Researcher: The target is HypA, a bacterial nickel metallochaperone involved in hydrogenase maturation. The site spans part of a helix and neighbouring strands, and the binder is a nanobody.

Target sequence: MHEMAIVNNLLNECEKIAKQKNAKKINAVYVSLGRLSGVEEHYFKEAFNAFVQDENSIYYKAKLYVSVCELELFCFDCAKNCIQEKNEFICKHCSSVNVKVLKGDEMLLNSIELDV

Starting nanobody: EVQLVESGGGLVQPGGSLRLSCAASGFTISDYFMSWVRQAPGKGLEWIGRIVTDGTTWYNPSLKSLVTISRDNSKNTLYLQMNSLRAEDTATYYCARHDIEPFGGIYIILGKDYWGQGTTVTVSS

Predicted structure:
């Protein structure tokens, strides 16, 4: 599953950080999921829950918290930011396609809670 | 001296709304992650949500549609807005400050180092 590979990479990153901080345990992981990240929240949560069942891992029973990040654009033609309700690369103010993505296109690790 | 003082609790009818306040002193509230946590009678602690340094909010998924966390940095005060209250929302509500450390573009949350005394909300007809 696509989300299994993503979660594996996420937890490897979290584990590296935890080891650098000499933590005993990872208690929680906070992730922002961009609307256009290609990551489906339900499957991401299921994959995460499967990985944290490993009793030998530093992330055993860790909690996952997800915030969905809406697509946000900057329009170069009207110089305004747009928070989109649909996955459209069109300024909602002036219908320009001359836009760039500010937020909502990636999955990002925000924070982790450690037991040190 | 760090202090957190919750207020705004009381009796409210089902379907009602209530805003709780947490006045902070001895530190700048916007420099820390701040959480709301509640404890219903005879139950364990239930995390409600968190506001982080840049103002981004994170919520317990089961409560996300019912609550809004905000802060007023000029008053050094954290808020919890609760809507469509039910009897099961009867609890003592606490604010808490997180011990945090920036690291490599993220934050490490090391626990909760200060808690308020709590304010009690009772939802009853």
């Amino acid at each position: 599953m696509h989300e299994m590979a993503i979660v594996n990479n996420l937890l490897n990153e979290c584990e590296k950080i935890a080891k650098q901080k000499n933590a005993k345990k990872i208690n929680a992981v906070y992730v922002s999921l961009g609307r256009l990240s290609g990551v489906e929240e339900h499957y991401f949560k299921e994959a995460f829950n499967a990985f944290v069942q490993d009793e030998n891992s530093i992330y055993y029973k860790a909690k996952l918290y997800v915030s969905v990040c809406e697509l946000e654009l900057f329009c170069f033609d009207c110089a305004k930011n747009c928070i989109q309700e649909k996955n459209e690369f069109i300024c909602k103010h002036c219908s320009s396609v001359n836009v760039k993505v500010l937020k909502g296109d990636e999955m990002l690790l925000n924070s982790i809670e450690l037991d040190v | 001296e760090v202090q957190l003082v919750e207020s705004g609790g009381g009796l409210v009818q089902p379907g009602g709304s209530l805003r709780l306040s947490c006045a902070a002193s001895g530190f700048t509230i916007s420099d820390y992650f701040m959480s709301w946590v509640r404890q219903a009678p005879g139950k364990g602690l239930e995390w409600i949500g968190r506001i982080v340094t840049d103002g981004t909010t994170w919520y317990n998924p089961s409560l996300k549609s019912l609550v809004t966390i905000s802060r007023d940095n000029s008053k050094n005060t954290l808020y919890l807005q609760m809507n469509s209250l039910r009897a099961e929302d009867t609890a003592t509500y606490y604010c808490a400050r997180h011990d945090i450390e920036p690291f490599g573009g993220i934050y490490i949350i090391l626990g909760k180092d200060y808690w308020g005394q709590g304010t009690t909300v009772t939802v009853s007809s």

How do they meet?

Modeller: The binder's CDR3 pairs its backbone with the target strand from N110 to L114 and reaches the helix at I17 and K21. CDR2 and framework W47 cover the patch around target Y30 and Y65. Numbering is sequential along each chain, not an antibody scheme. All structures and binding effects here are computed, not measured.

Researcher: Each step edits the best binder so far, the parent sequence. What does F103->Y do in CDR3?

Modeller: F103 rests against target I17 and K21. The edit is predicted to boost binding and is carried forward. Tyrosine keeps the I17 contact and adds a hydrogen bond to target Q20, probably the source of the gain.

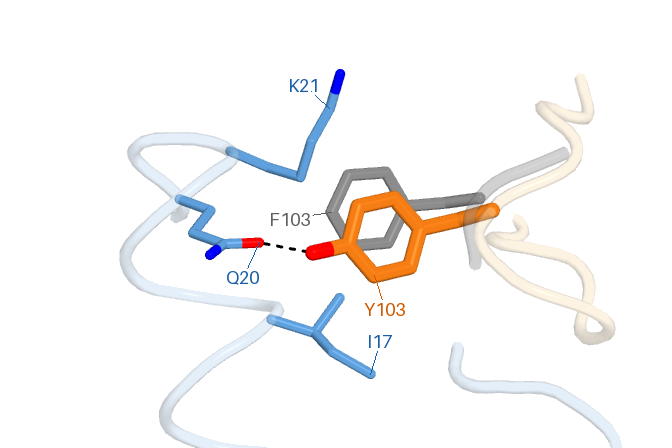
F103->Y beside target I17, Q20 and K21, with the old side chain gray, the new one orange and target residues blue. Only one of the repeated predictions is pictured each time, with dashes for its possible hydrogen bonds; the discussion ignores those that don't recur across predictions.

Researcher: And Y103->R + Y107->S?

Modeller: Y103 meets target I17 and Q20, while Y107 makes backbone hydrogen bonds with target N110 and I112. The pair ranks far worse. No reliable pose emerges; losing either ring could be responsible.

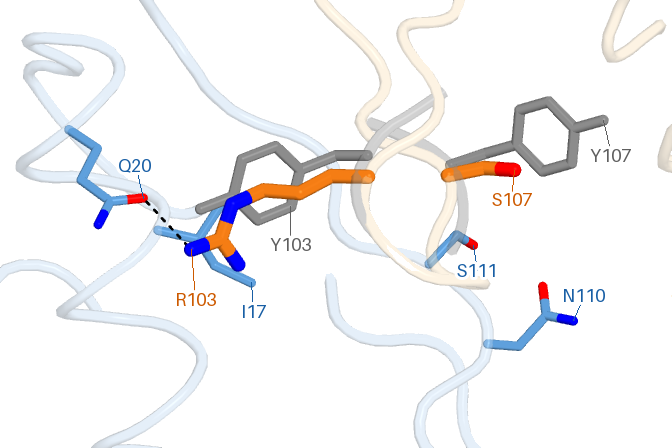
Y103->R + Y107->S with target I17, Q20, N110 and S111.

Researcher: What about L110->F, further along CDR3?

Modeller: L110 only grazes target L114 and V116. The edit is predicted to be neutral, so the parent sequence stays. Phenylalanine leans on V116, apparently too peripheral a contact to matter.

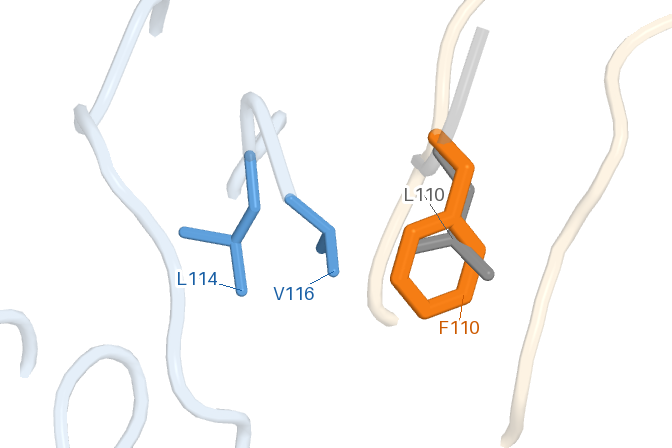
L110->F with target L114 and V116.

Researcher: How does R50->E + Y103->F + I109->A fare?

Modeller: R50, in CDR2, hydrogen-bonds to target Y30, and Y103 to target Q20. I109 lies against target Y30, S111 and E113. This variant ranks worse. Both hydrogen bonds vanish, and alanine keeps its backbone pairing but packs against E113 alone. Binder I108 also loses target I17. Any of these losses may contribute.

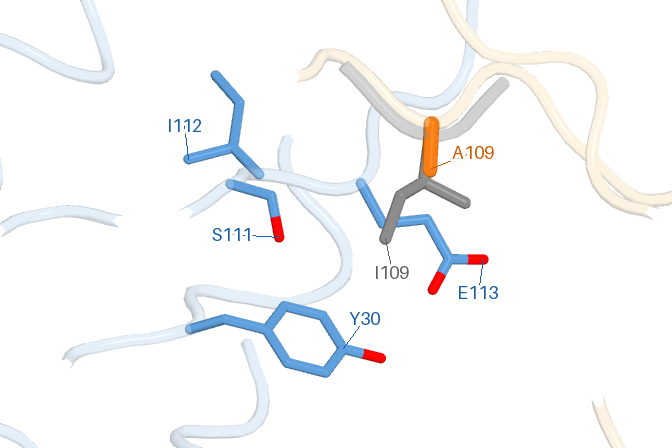
I109->A with target Y30, S111, I112 and E113.

Researcher: And L110->A?

Modeller: The leucine just brushes target L114 and V116. The ranking hardly moves, and the edit is not kept. Alanine skims the same residues. Although binder P61 and I109 lose some packing, position 110 seems tolerant of size.

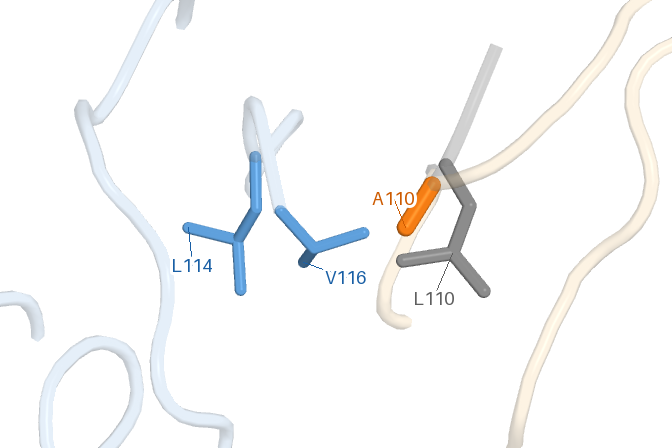
L110->A with target L114 and V116.

Researcher: What comes of R50->Y + Y103->E + I106->H?

Modeller: R50 engages target Y30, Y103 the helix, and I106, in CDR3, target L109 and N110. Together the edits are predicted to diminish binding sharply. Without a dependable pose, the cause stays open.

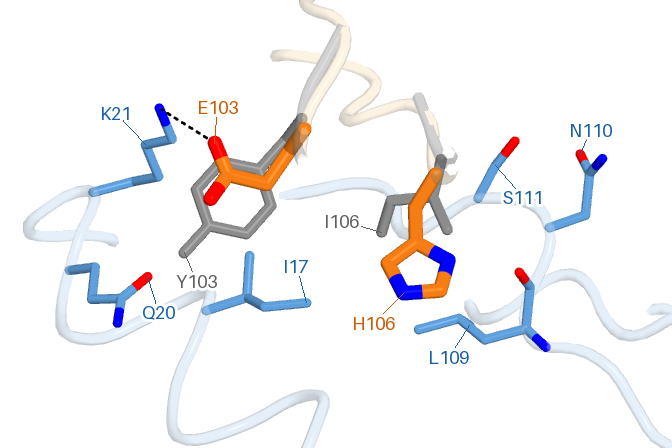
Y103->E + I106->H with target I17, Q20, K21, L109 and N110.

Researcher: What about I106->Y alone?

Modeller: Isoleucine sits against target L109 and N110. Tyrosine is predicted to be deleterious. Its placement is uncertain, but a bulky ring may fit this spot poorly.

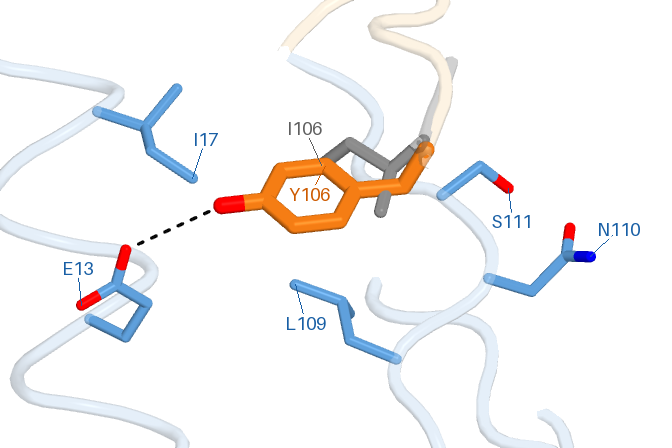
I106->Y with target E13, I17, L109, N110 and S111.

Researcher: And R50->M + W58->Y + I106->E?

Modeller: R50 bonds to target Y30, and I106 touches target L109 and N110. W58, in CDR2, spreads across target Y30, V31, Y65, V66, S67 and N110. This combination ranks far better and becomes the parent sequence.

M50 packs against Y30 without the hydrogen bond, and Y58 covers the same patch as tryptophan. Binder F33 now reaches target S111, and binder T57 gains a backbone hydrogen bond to target S67. E106 retains the packing but lies near the like charge of target E13. CDR2 may be settling more snugly, though no single edit can take the credit.

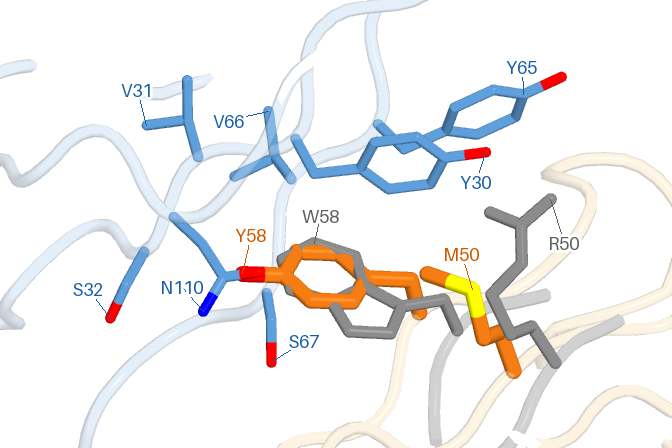
R50->M + W58->Y with target Y30, V31, Y65, S67 and N110.

Researcher: From there, what does M50->R + K112->M do?

Modeller: M50 touches target Y30, while K112, in CDR3, has no lasting target contact. The step is predicted to be strongly deleterious and gives no trustworthy pose. Arginine may suit this parent sequence less well, or K112 may support the loop's shape.

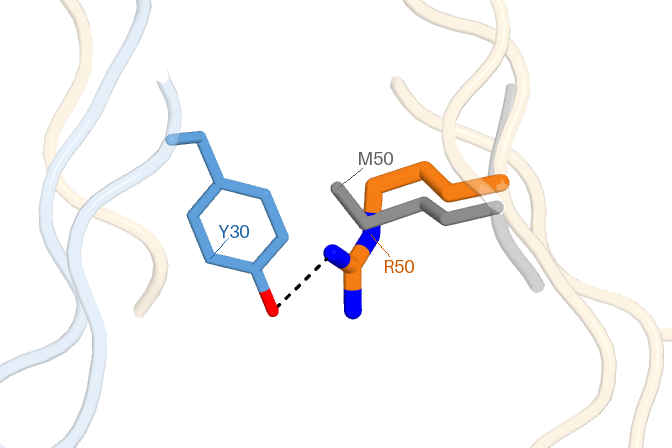
M50->R with target Y30.

Researcher: And Y58->V?

Modeller: Y58 covers the broad patch around target Y30 and Y65. Valine ranks far worse. The complex cannot be placed confidently; a short, branched side chain probably cannot span that surface.

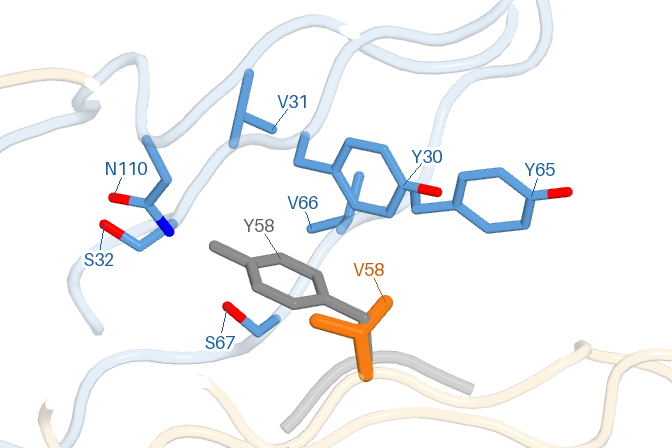
Y58->V with target Y30, V31, Y65, V66 and S67.

Researcher: How about H98->D + E106->I?

Modeller: H98, in CDR3, makes no consistent target contact, and E106 sits on target L109 and N110, near E13. The pair is predicted to be beneficial, and both edits join the parent sequence. D98 likewise has no stable partner, while I106 nestles among target I17 and L109 through I112. Trading charge repulsion for hydrophobic packing is a plausible reason, but D98 could help indirectly.

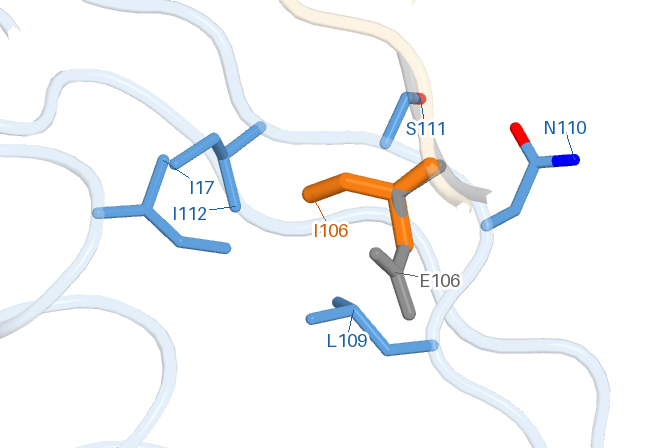
E106->I with target I17, L109, N110, S111 and I112.

Researcher: What happens with Y103->Q + I109->R?

Modeller: Y103 now contacts target I17, Q20 and K21. I109 packs against target Y30, S111 and E113, with backbone bonds to I112 and L114. The variant ranks worse. Q103 loses K21. R109 gains a hydrogen bond to Y30 and a salt bridge with E113, but drops the S111 contact and the backbone bond to L114. The new polar contacts apparently do not repay those losses.

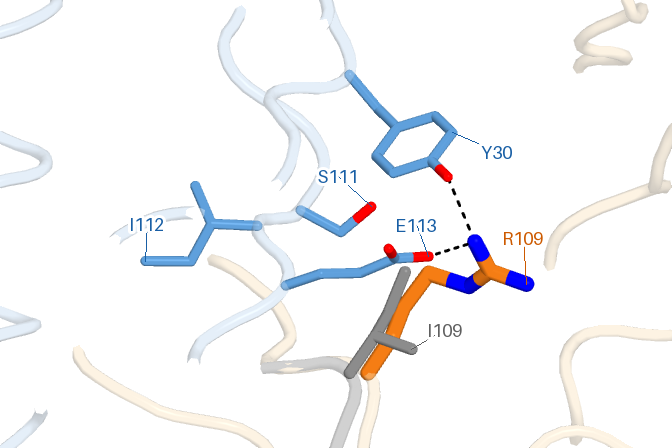
I109->R with target Y30, S111, I112 and E113.

Researcher: And Y58->S + E101->W?

Modeller: Y58 lies over the target's Y30 and Y65 patch, and E101, in CDR3, forms a salt bridge with target K21. These edits are predicted to diminish binding greatly. No convincing pose results, perhaps because both ring and charge are gone.

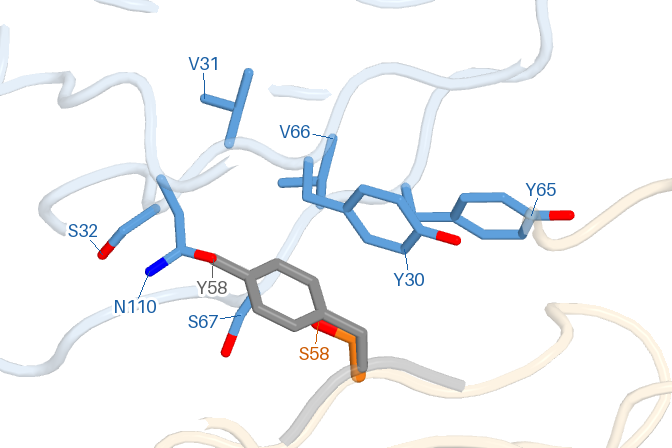
Y58->S, laid onto the parent sequence's pose, with target Y30, Y65 and S67.

Researcher: What of Y58->V + Y107->Q + I108->Y?

Modeller: Y58 covers that same patch, Y107 pairs with the target strand, and I108 touches target I17, K21 and L114. The trio ranks far worse, with no reliable structure. Y58->V could suffice, given its effect alone, so this says little about the other edits.

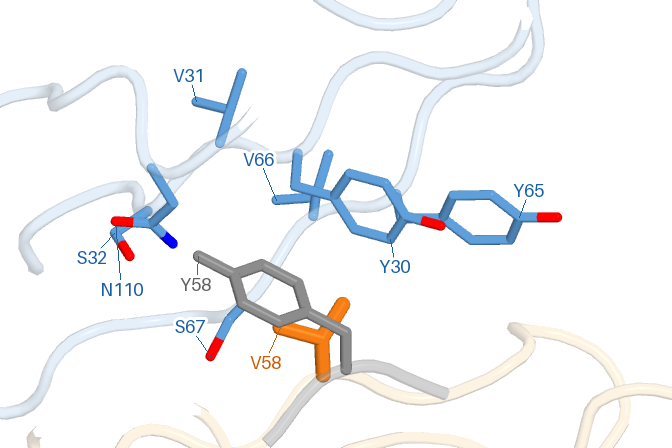
Y58->V with target Y30, S32, Y65 and N110.

Researcher: And Y58->G?

Modeller: The tyrosine reaches across target Y30, Y65 and their neighbours. Glycine is predicted to be highly deleterious. It holds no steady contact, and binder F33, T57 and I106 lose target S111, S67 and I17, respectively. The ring seems to help seat the surrounding interface too.

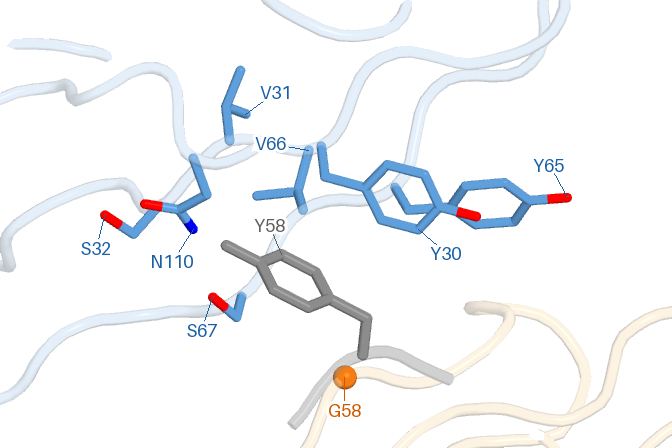
Y58->G with target Y30, V31, Y65, V66 and S67.

Researcher: How does E101->P + I106->R compare?

Modeller: E101 pairs with target K21, and I106 lodges between target I17 and the strand. It ranks far worse than the parent sequence, and the pose is unresolved. Proline cannot form the salt bridge and may distort the loop, while arginine may be too long for its spot.

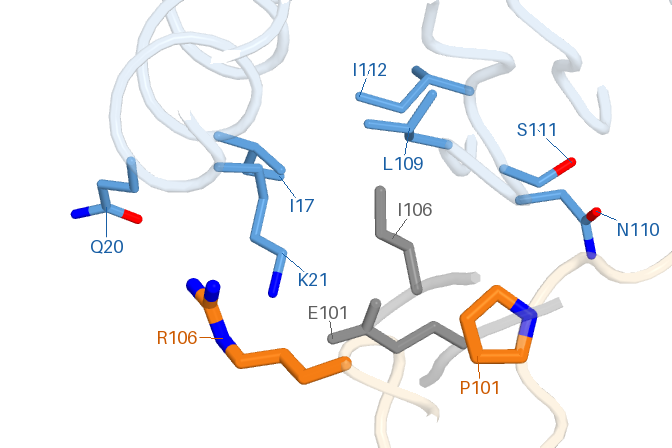
E101->P + I106->R, laid onto the parent sequence's pose, with target I17, K21, L109 and I112.

Researcher: And Y58->D + E101->Q + I106->Y?

Modeller: Y58 spans the target's Y30 and Y65 patch, E101 bridges to target K21, and I106 contacts target I17 and L109 through I112. This step is predicted to diminish binding severely. D58 touches only Y30, Q101 replaces the salt bridge with a hydrogen bond, and Y106 keeps just I17 and L109. Binder F33 and T57 lose their contacts too, so the damage is probably shared.

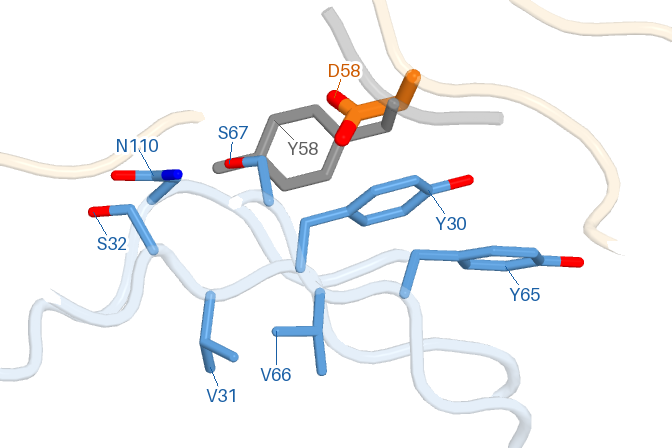
Y58->D with target Y30, V31, Y65, S67 and N110.

Researcher: What does Y58->F do?

Modeller: Y58 contacts target Y30, V31, Y65, V66, S67 and N110. The edit is predicted to be neutral, and tyrosine stays. Phenylalanine touches the same residues, suggesting that the ring matters far more than the hydroxyl.

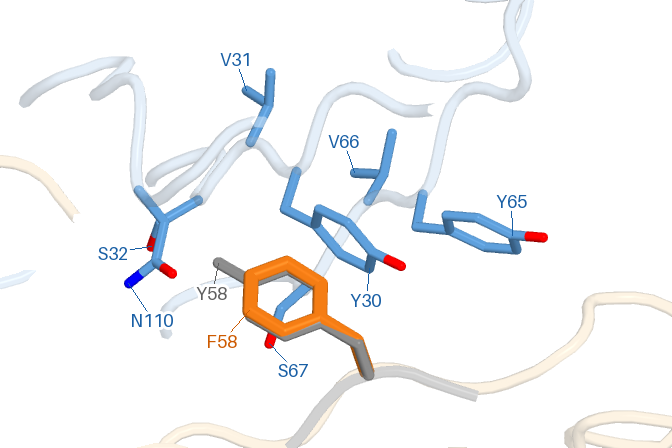
Y58->F with target Y30, V31, Y65, V66, S67 and N110.

Researcher: Which design ranks best overall?

Modeller: The one carrying R50->M + W58->Y + H98->D + F103->Y, with position 106 back at isoleucine. It ranks far better than the start, and its interface is predicted with confidence.

Final nanobody: EVQLVESGGGLVQPGGSLRLSCAASGFTISDYFMSWVRQAPGKGLEWIGMIVTDGTTYYNPSLKSLVTISRDNSKNTLYLQMNSLRAEDTATYYCARDDIEPYGGIYIILGKDYWGQGTTVTVSS

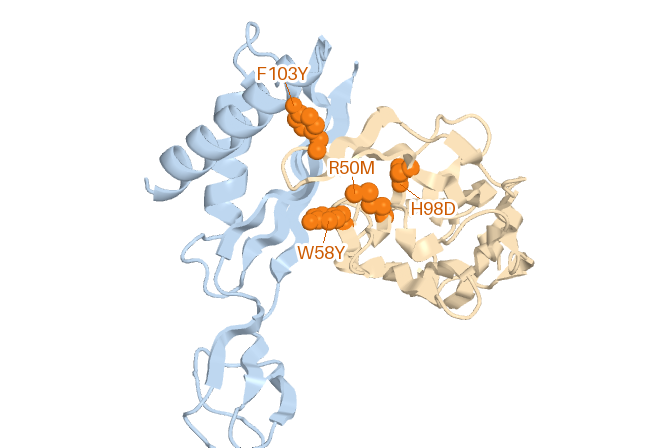
The whole final complex, with the target pale blue, the binder pale orange and side chains that differ from the start as orange spheres.

Researcher: What does this target want from a binder?

Modeller: The predictions most clearly favor an aromatic ring at binder position 58, tyrosine or phenylalanine, over target Y30 and Y65. They also favor isoleucine at binder 106, between the target's helix and strand, beside the backbone pairing of binder 107 and 109. At binder 103 they prefer tyrosine, which both packs against the helix and bonds to target Q20.

Combined edits give weaker support to methionine at binder 50 against target Y30, glutamate at binder 101 opposite target K21, and isoleucine at binder 109. Binder 110 tolerates small or large hydrophobic side chains. The predictions argue against small residues at 58 and tyrosine at 106, and more tentatively against charges at 103, 106 or 109.